# Mutations in a minibinder against a putative pterin-4-alpha-carbinolamine dehydratase

The target was a putative pterin-4-alpha-carbinolamine dehydratase from Planctomycetota.

Target sequence: MTTTAEQLTKKKCAPCEGGVPPLSSKEAQELASNVEGWAISADGKVIRREWTAKNFVAAMAFLNNVAELAEEEGHHPDLHLVGYRNLAIELTTHAIGGLSENDFILAAKINRVPVATKG

Starting sequence of the 72-residue minibinder: MEIVFAFESAEEFLAALREGKLLSLETLRQFAKYLRKNDDDDDDDFLSKLSIDIYFSSDGGFVYFIVRRRRS

Predicted complex (target, then binder):
Amino acid sequence: MTTTAEQLTKKKCAPCEGGVPPLSSKEAQELASNVEGWAISADGKVIRREWTAKNFVAAMAFLNNVAELAEEEGHHPDLHLVGYRNLAIELTTHAIGGLSENDFILAAKINRVPVATKG
Amino acid sequence: MEIVFAFESAEEFLAALREGKLLSLETLRQFAKYLRKNDDDDDDDFLSKLSIDIYFSSDGGFVYFIVRRRRS
């Protein structure tokens, strides 16, 4: 029984200290399979999702809401805005050099942030 | 060539973001002008020429806000 996106959104990101190993490839793949839209990088250390917002205002609103969520959780993604509405978010746990459950908790929560998209 | 802002905390970065000092249309137009060396550029779509990247340092202290001219 894998952890669902709903179960992830009910969790709080925990402090992650160095010296703890990253999730195994199998563990990461199982979590990613339950969190829509996020892809694991080729080296297995990052998850990434992309959006095309409806317009600049929608992209800004989304980035602001994600930044607030990240601050509340104490876990911060890398954020990218290319052009005026093309968004990407990348998650990794720098302290351990790879993926932790926090990355998937935040990814699941980010998926619930409203965003007006082009379509 | 790139423009880099460093913020000492996520709170400082968020305050700047909310005040429109980083991502207002006026500020982005100024970034595009600075990253472009002349006025023969077609500014109708100047936002499409920008790439904005926001990184948190591994020590958790700084947030880097980086503006570059978009690679084609």

All structures and all changes in binding described here were computed predictions, and none was measured.

## I54V

The I54V candidate was predicted to bind about as well as the starting design, which remained the reference. Binder I54, in strand 2, made a main-chain hydrogen bond with L79 in a strand of the target and rested against the same residue. Valine preserved both interactions, suggesting that a slightly smaller β-branched, hydrophobic side chain was sufficient. Elsewhere, binder E11 no longer lay near the like-charged target E71, with no evident benefit.

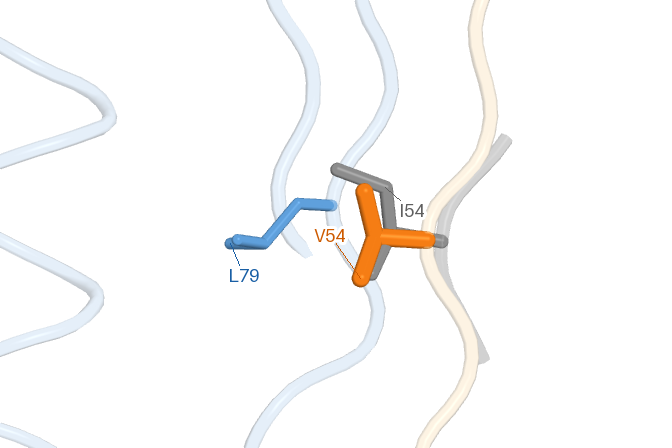
The I54V mutation beside target L79, with the old side chain in gray, the new one in orange and the target residue in blue. Each close-up shows one of several predicted models, with close polar atoms joined by dashes; the text follows the consensus of the predictions, so the two can differ.

## L47I

L47I left predicted binding essentially unchanged and was not kept. Binder L47 lay in a loop against target Y84, and isoleucine maintained that contact. The aromatic ring appeared to accept either aliphatic isomer as a neighbor.

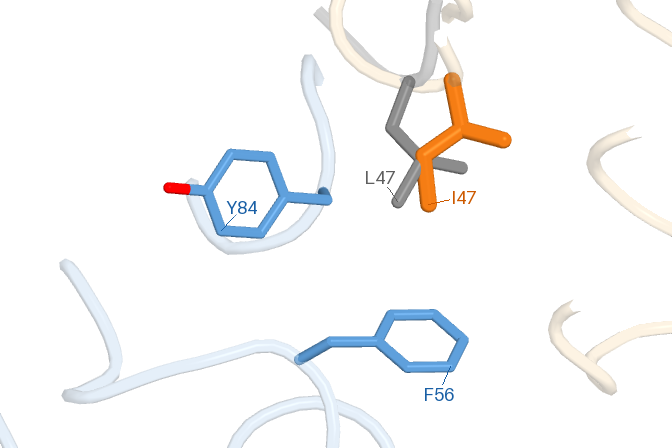
The L47I mutation with target F56 and Y84.

## I54D

With I54D, the candidate scored below the reference, and the mutation was dropped. Isoleucine had paired with and leaned against target L79, whereas the aspartate variant could not be placed reliably on the target. Since valine had been tolerated, the position probably needed a nonpolar side chain suited to a strand. Aspartate is costly to bury and forms strands poorly.

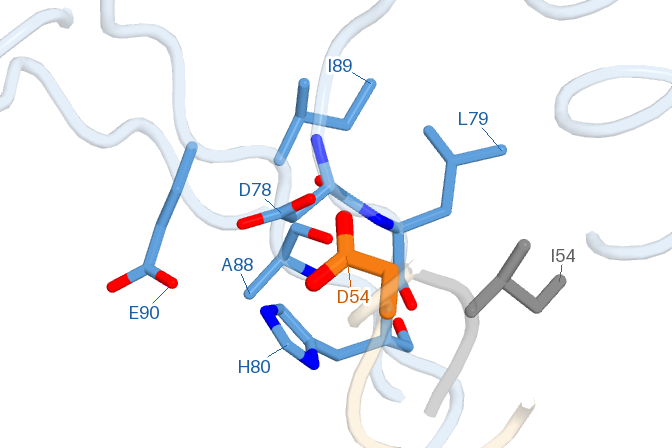
The I54D variant laid onto the reference pose, with target D78, L79, H80, A88, I89 and E90.

## D53Y

D53Y produced a predicted loss in binding and was discarded. In strand 2 of the reference, binder D53 lay against target H80 and hydrogen-bonded to it. The tyrosine candidate gave no dependable model of the complex, so its contacts were uncertain. The long aromatic side chain may have been unable to form the close polar contact available to aspartate.

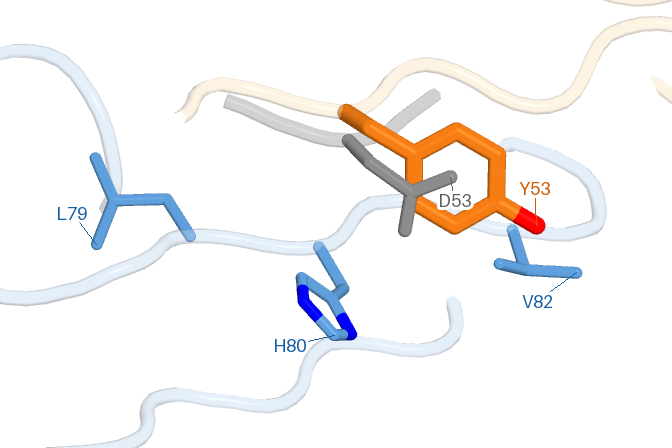
The D53Y mutation with target L79, H80 and V82.

## A10L

The A10L candidate was expected to be a weaker binder, and the reference stood. Binder A10, in helix 1, only grazed target E71 and H76. With leucine there, the binding arrangement became uncertain. One plausible reading was that a larger hydrophobic group fitted poorly beside these polar residues.

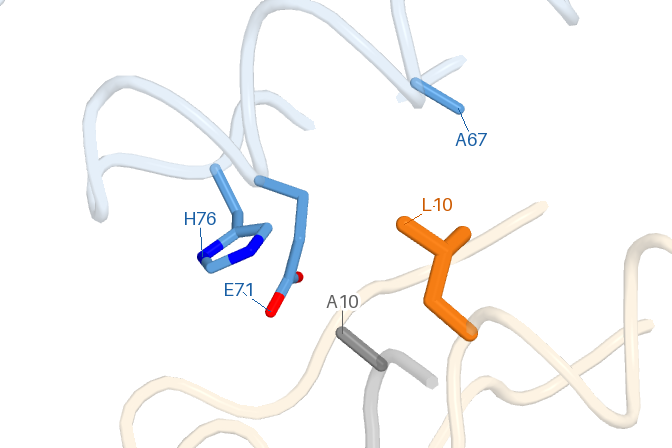
The A10L mutation with target A67, E71 and H76.

## D53H

The D53H candidate was predicted to bind more tightly and became the reference. Like aspartate, histidine at this strand position touched target H80 and formed a hydrogen bond with it. In addition, binder S51 came into contact with target V82, and binder E11 was no longer close to target E71.

The compact imidazole may have preserved the polar contact while letting the strand sit more closely, which the longer tyrosine perhaps could not do. Relief of the repulsion at binder E11 was unlikely to be the whole explanation, because it had also accompanied I54V without a gain.

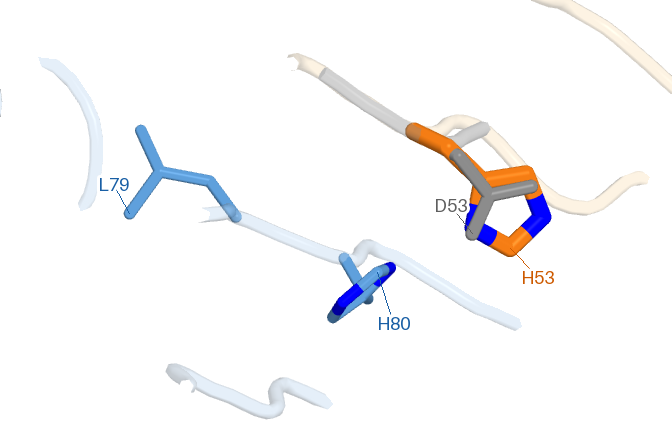
The D53H mutation with target L79 and H80.

## S48R

Adding S48R brought a predicted gain, and the mutation was carried forward with D53H. Binder S48, in a loop, had made only marginal contact with target G83. Arginine reached target Y84, lying against it and forming a hydrogen bond. Its long side chain and flat guanidinium group are well suited to tyrosine, which offers both a ring face and a hydroxyl, and this added contact probably accounted for the gain.

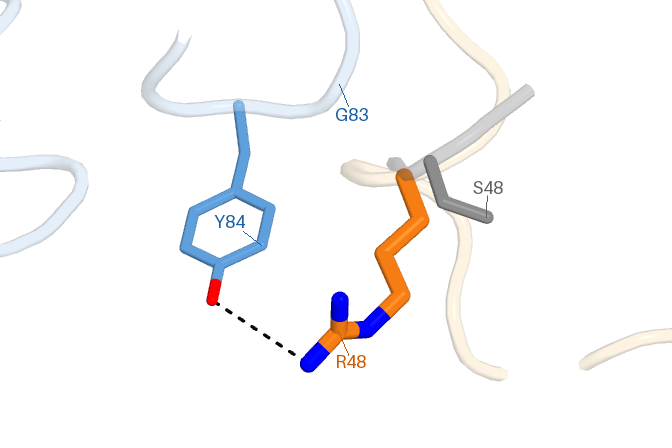
The S48R mutation with target G83 and Y84.

## L47I alongside S48R and D53H

When L47I was tried on the updated reference, the candidate scored about level with it, and leucine was retained. Binder L47 now touched both F56 and Y84 of the target, while isoleucine held no consistent contact with the target. The contacts did not explain why this loss carried no apparent cost.

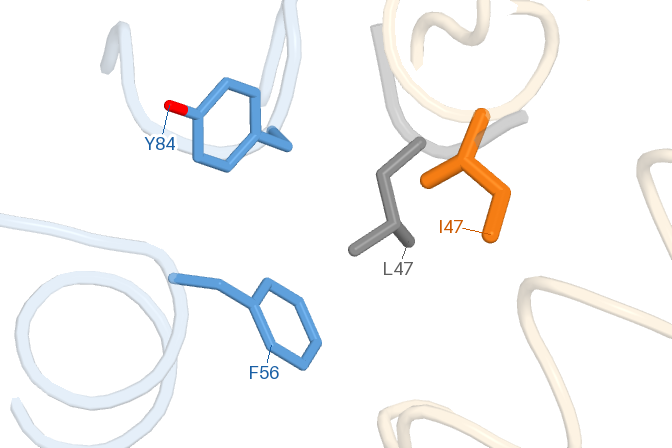
The L47I mutation in the updated reference, with target F56 and Y84.

## R18V

The R18V candidate was predicted to bind more weakly and was set aside. Binder R18, in helix 1, formed a salt bridge with E68 on a target helix. Valine, short and uncharged, had no persistent partner on the target. A new contact between binder L25 and target F56 evidently did not compensate, which suggested that the charge pair mattered, although the lower helix propensity of valine could also have contributed.

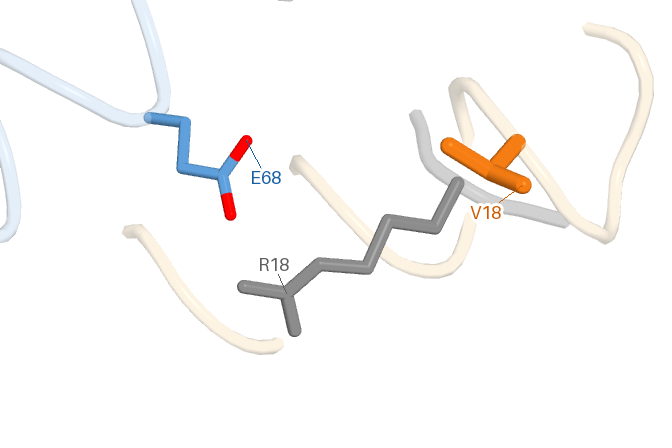
The R18V mutation with target E68.

## I52H

I52H caused a large predicted loss and was rejected. Binder I52, in strand 2, shared a main-chain hydrogen bond with target L81 and nestled against that leucine. No trustworthy placement was obtained for the histidine variant. A polar ring probably suited this hydrophobic contact badly and may have disturbed the strand pairing. The contrast with D53H fitted the alternation of side chains along a strand, which puts adjacent residues in different environments.

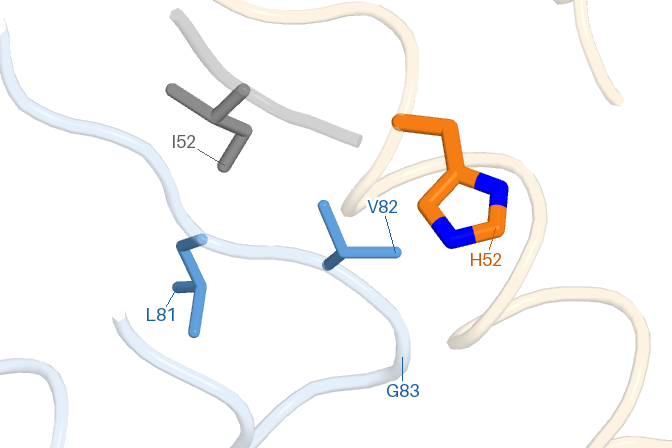
The I52H variant superimposed on the reference pose, with target L81, V82 and G83.

## K33R

K33R made no appreciable difference to predicted binding, so the reference was unchanged. Neither lysine nor arginine at this position in binder helix 2 engaged the target in a sustained way. The result was consistent with an exchange that conserved charge away from the interface.

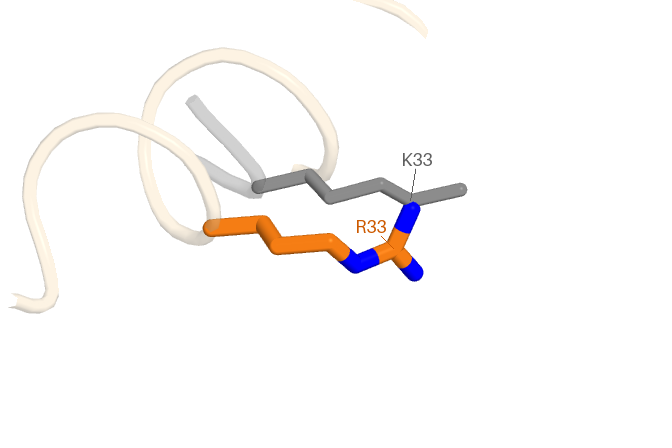
The K33R mutation, with no target residue near enough to be drawn.

## A10S

The A10S candidate scored above the reference and replaced it. Where alanine in helix 1 had merely brushed target E71 and H76, serine hydrogen-bonded to E71 and sat against H76. Binder F56 also gained backbone hydrogen bonds to target D78 and H94, and binder D59 met target G74, while binder S58 lost its contact with target H94.

Serine adds a hydroxyl with little extra bulk. Together with the leucine result, this suggested a confined, polar site, where a small hydrogen-bond donor helped the end of strand 2 and the following loop settle onto the target.

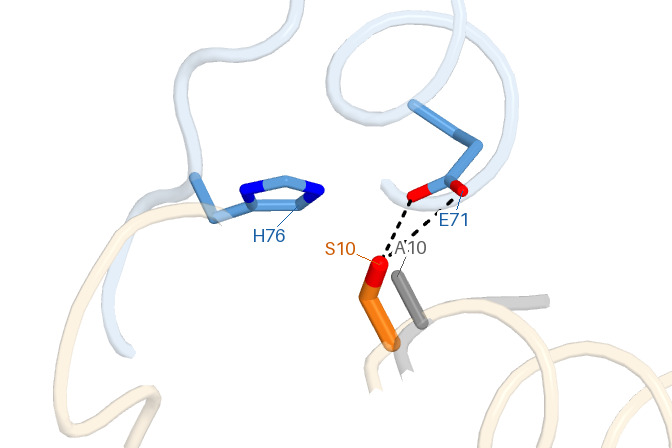
The A10S mutation with target E71 and H76.

## S24W

With S24W, the candidate was expected to be a much weaker binder and was not taken further. Binder S24 lay in a loop, just within reach of target M60. The tryptophan variant had no well-defined position on the target. Although methionine can be a good partner for an aromatic ring, the indole was probably too large for the space or for the conformation of the loop.

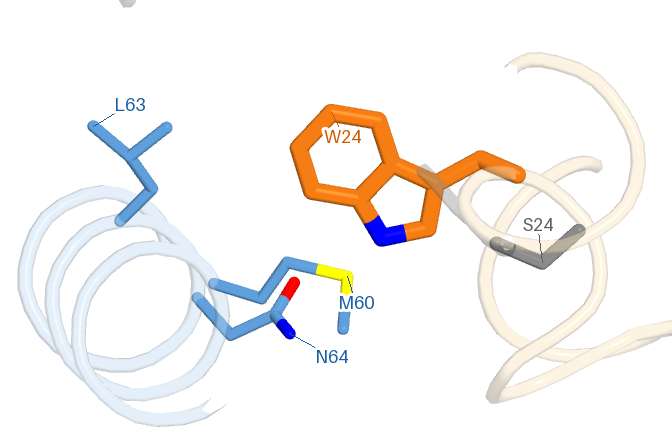
The S24W variant laid onto the reference pose, with target M60, L63 and N64.

## F56R

The candidate carrying F56R was predicted to bind worse, and phenylalanine was kept. Binder F56, in strand 2, rested on target H76 and made backbone hydrogen bonds to target D78 and H94. Arginine still touched H76 and added a hydrogen bond to it, but the bonds to D78 and H94 disappeared.

Binder S10, Y55 and D59 also lost their contacts with target H76, H80 and G74, respectively. The rigid phenyl ring therefore seemed to organize this region in a way that the flexible, charged arginine did not.

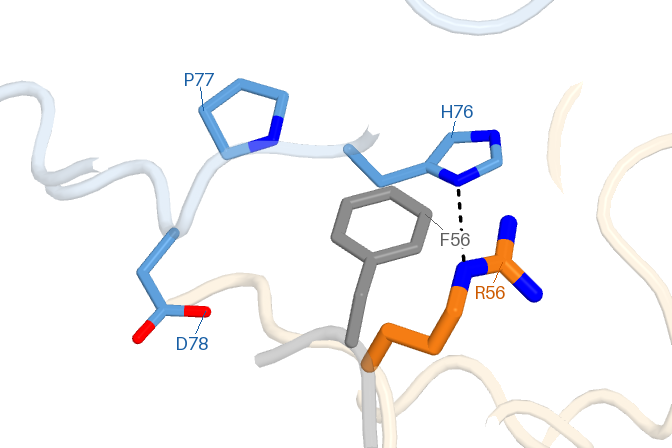
The binder's F56R mutation with target H76, P77 and D78.

## S10K

The S10K candidate scored far below the reference, and serine stayed. Lysine at this helix 1 position remained against target H76 but lost the hydrogen bond to target E71 and, despite its opposite charge, formed no salt bridge in its place. The other changes that had accompanied A10S were reversed: binder F56 lost its backbone bonds to target D78 and H94, binder D59 left target G74, and binder S58 returned to target H94. With both leucine and lysine disfavored, size appeared to matter more here than charge complementarity.

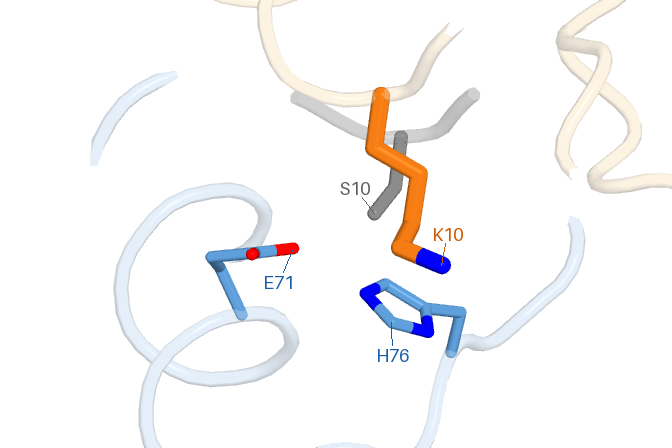
The S10K mutation with target E71 and H76.

## S24T

The S24T candidate was predicted to bind better and became the reference. Serine in this binder loop had lightly touched target M60, and threonine made similarly faint contact with target F56 and M60. Meanwhile, binder L23 lost its contact with target M60. These changes did not readily explain the gain. A small β-branched side chain may have steadied the loop without the crowding suspected for tryptophan.

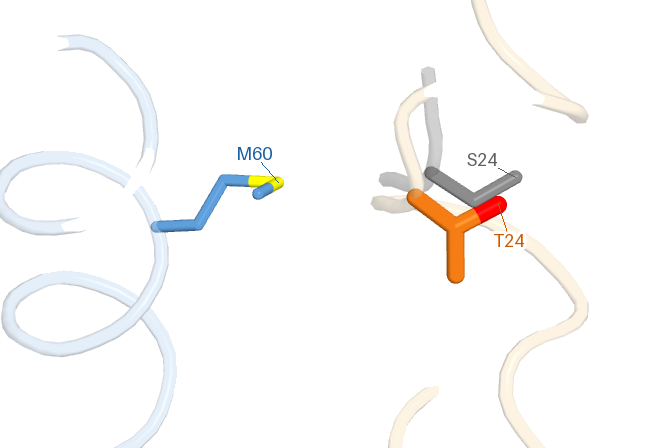
The S24T mutation with target M60.

## A10S, S24T, S48R and D53H combined

The best design overall carried A10S, S24T, S48R and D53H. It was predicted to bind far more tightly than the starting design, and its interface was modelled with confidence.

Final sequence: MEIVFAFESSEEFLAALREGKLLTLETLRQFAKYLRKNDDDDDDDFLRKLSIHIYFSSDGGFVYFIVRRRRS

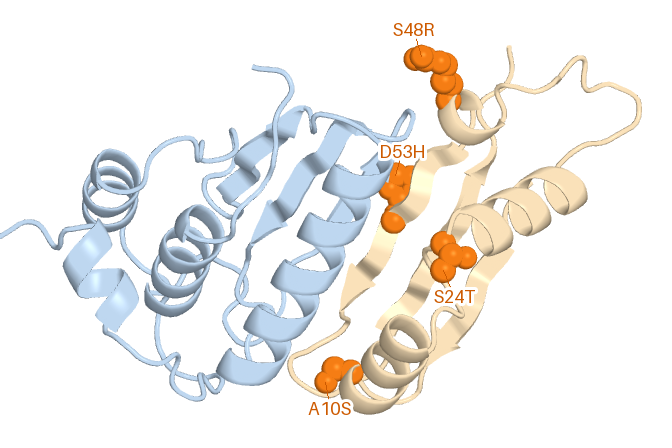
The whole final complex, with the target in pale blue, the binder in pale orange and the side chains that differ from the start as orange spheres.

The predictions favored a binder that paired a strand with the target, using the main chain of binder L50, I52 and I54 to bond with target G83, L81 and L79. Hydrophobic, β-branched side chains suited this strand: isoleucine at position 52, and isoleucine or valine at 54. Between them, histidine was the best residue tried against target H80. At binder position 56, phenylalanine was preferred to arginine beside target H76.

Around the strand, the favored polar contacts came from a small hydrogen-bond donor at binder position 10 for target E71, arginine at 18 for target E68, and arginine at 48 for target Y84. Threonine was preferred at binder position 24. Binder leucines 14, 17, 23, 25 and 28 covered the target's helical surface, although their importance was not tested, and conservative exchanges at binder positions 33 and 47 made little difference.

The predictions argued against polar or charged residues at binder positions 52 and 54, tyrosine at 53, large side chains at 10 and 24, and removal of either the salt bridge at 18 or the aromatic ring at 56.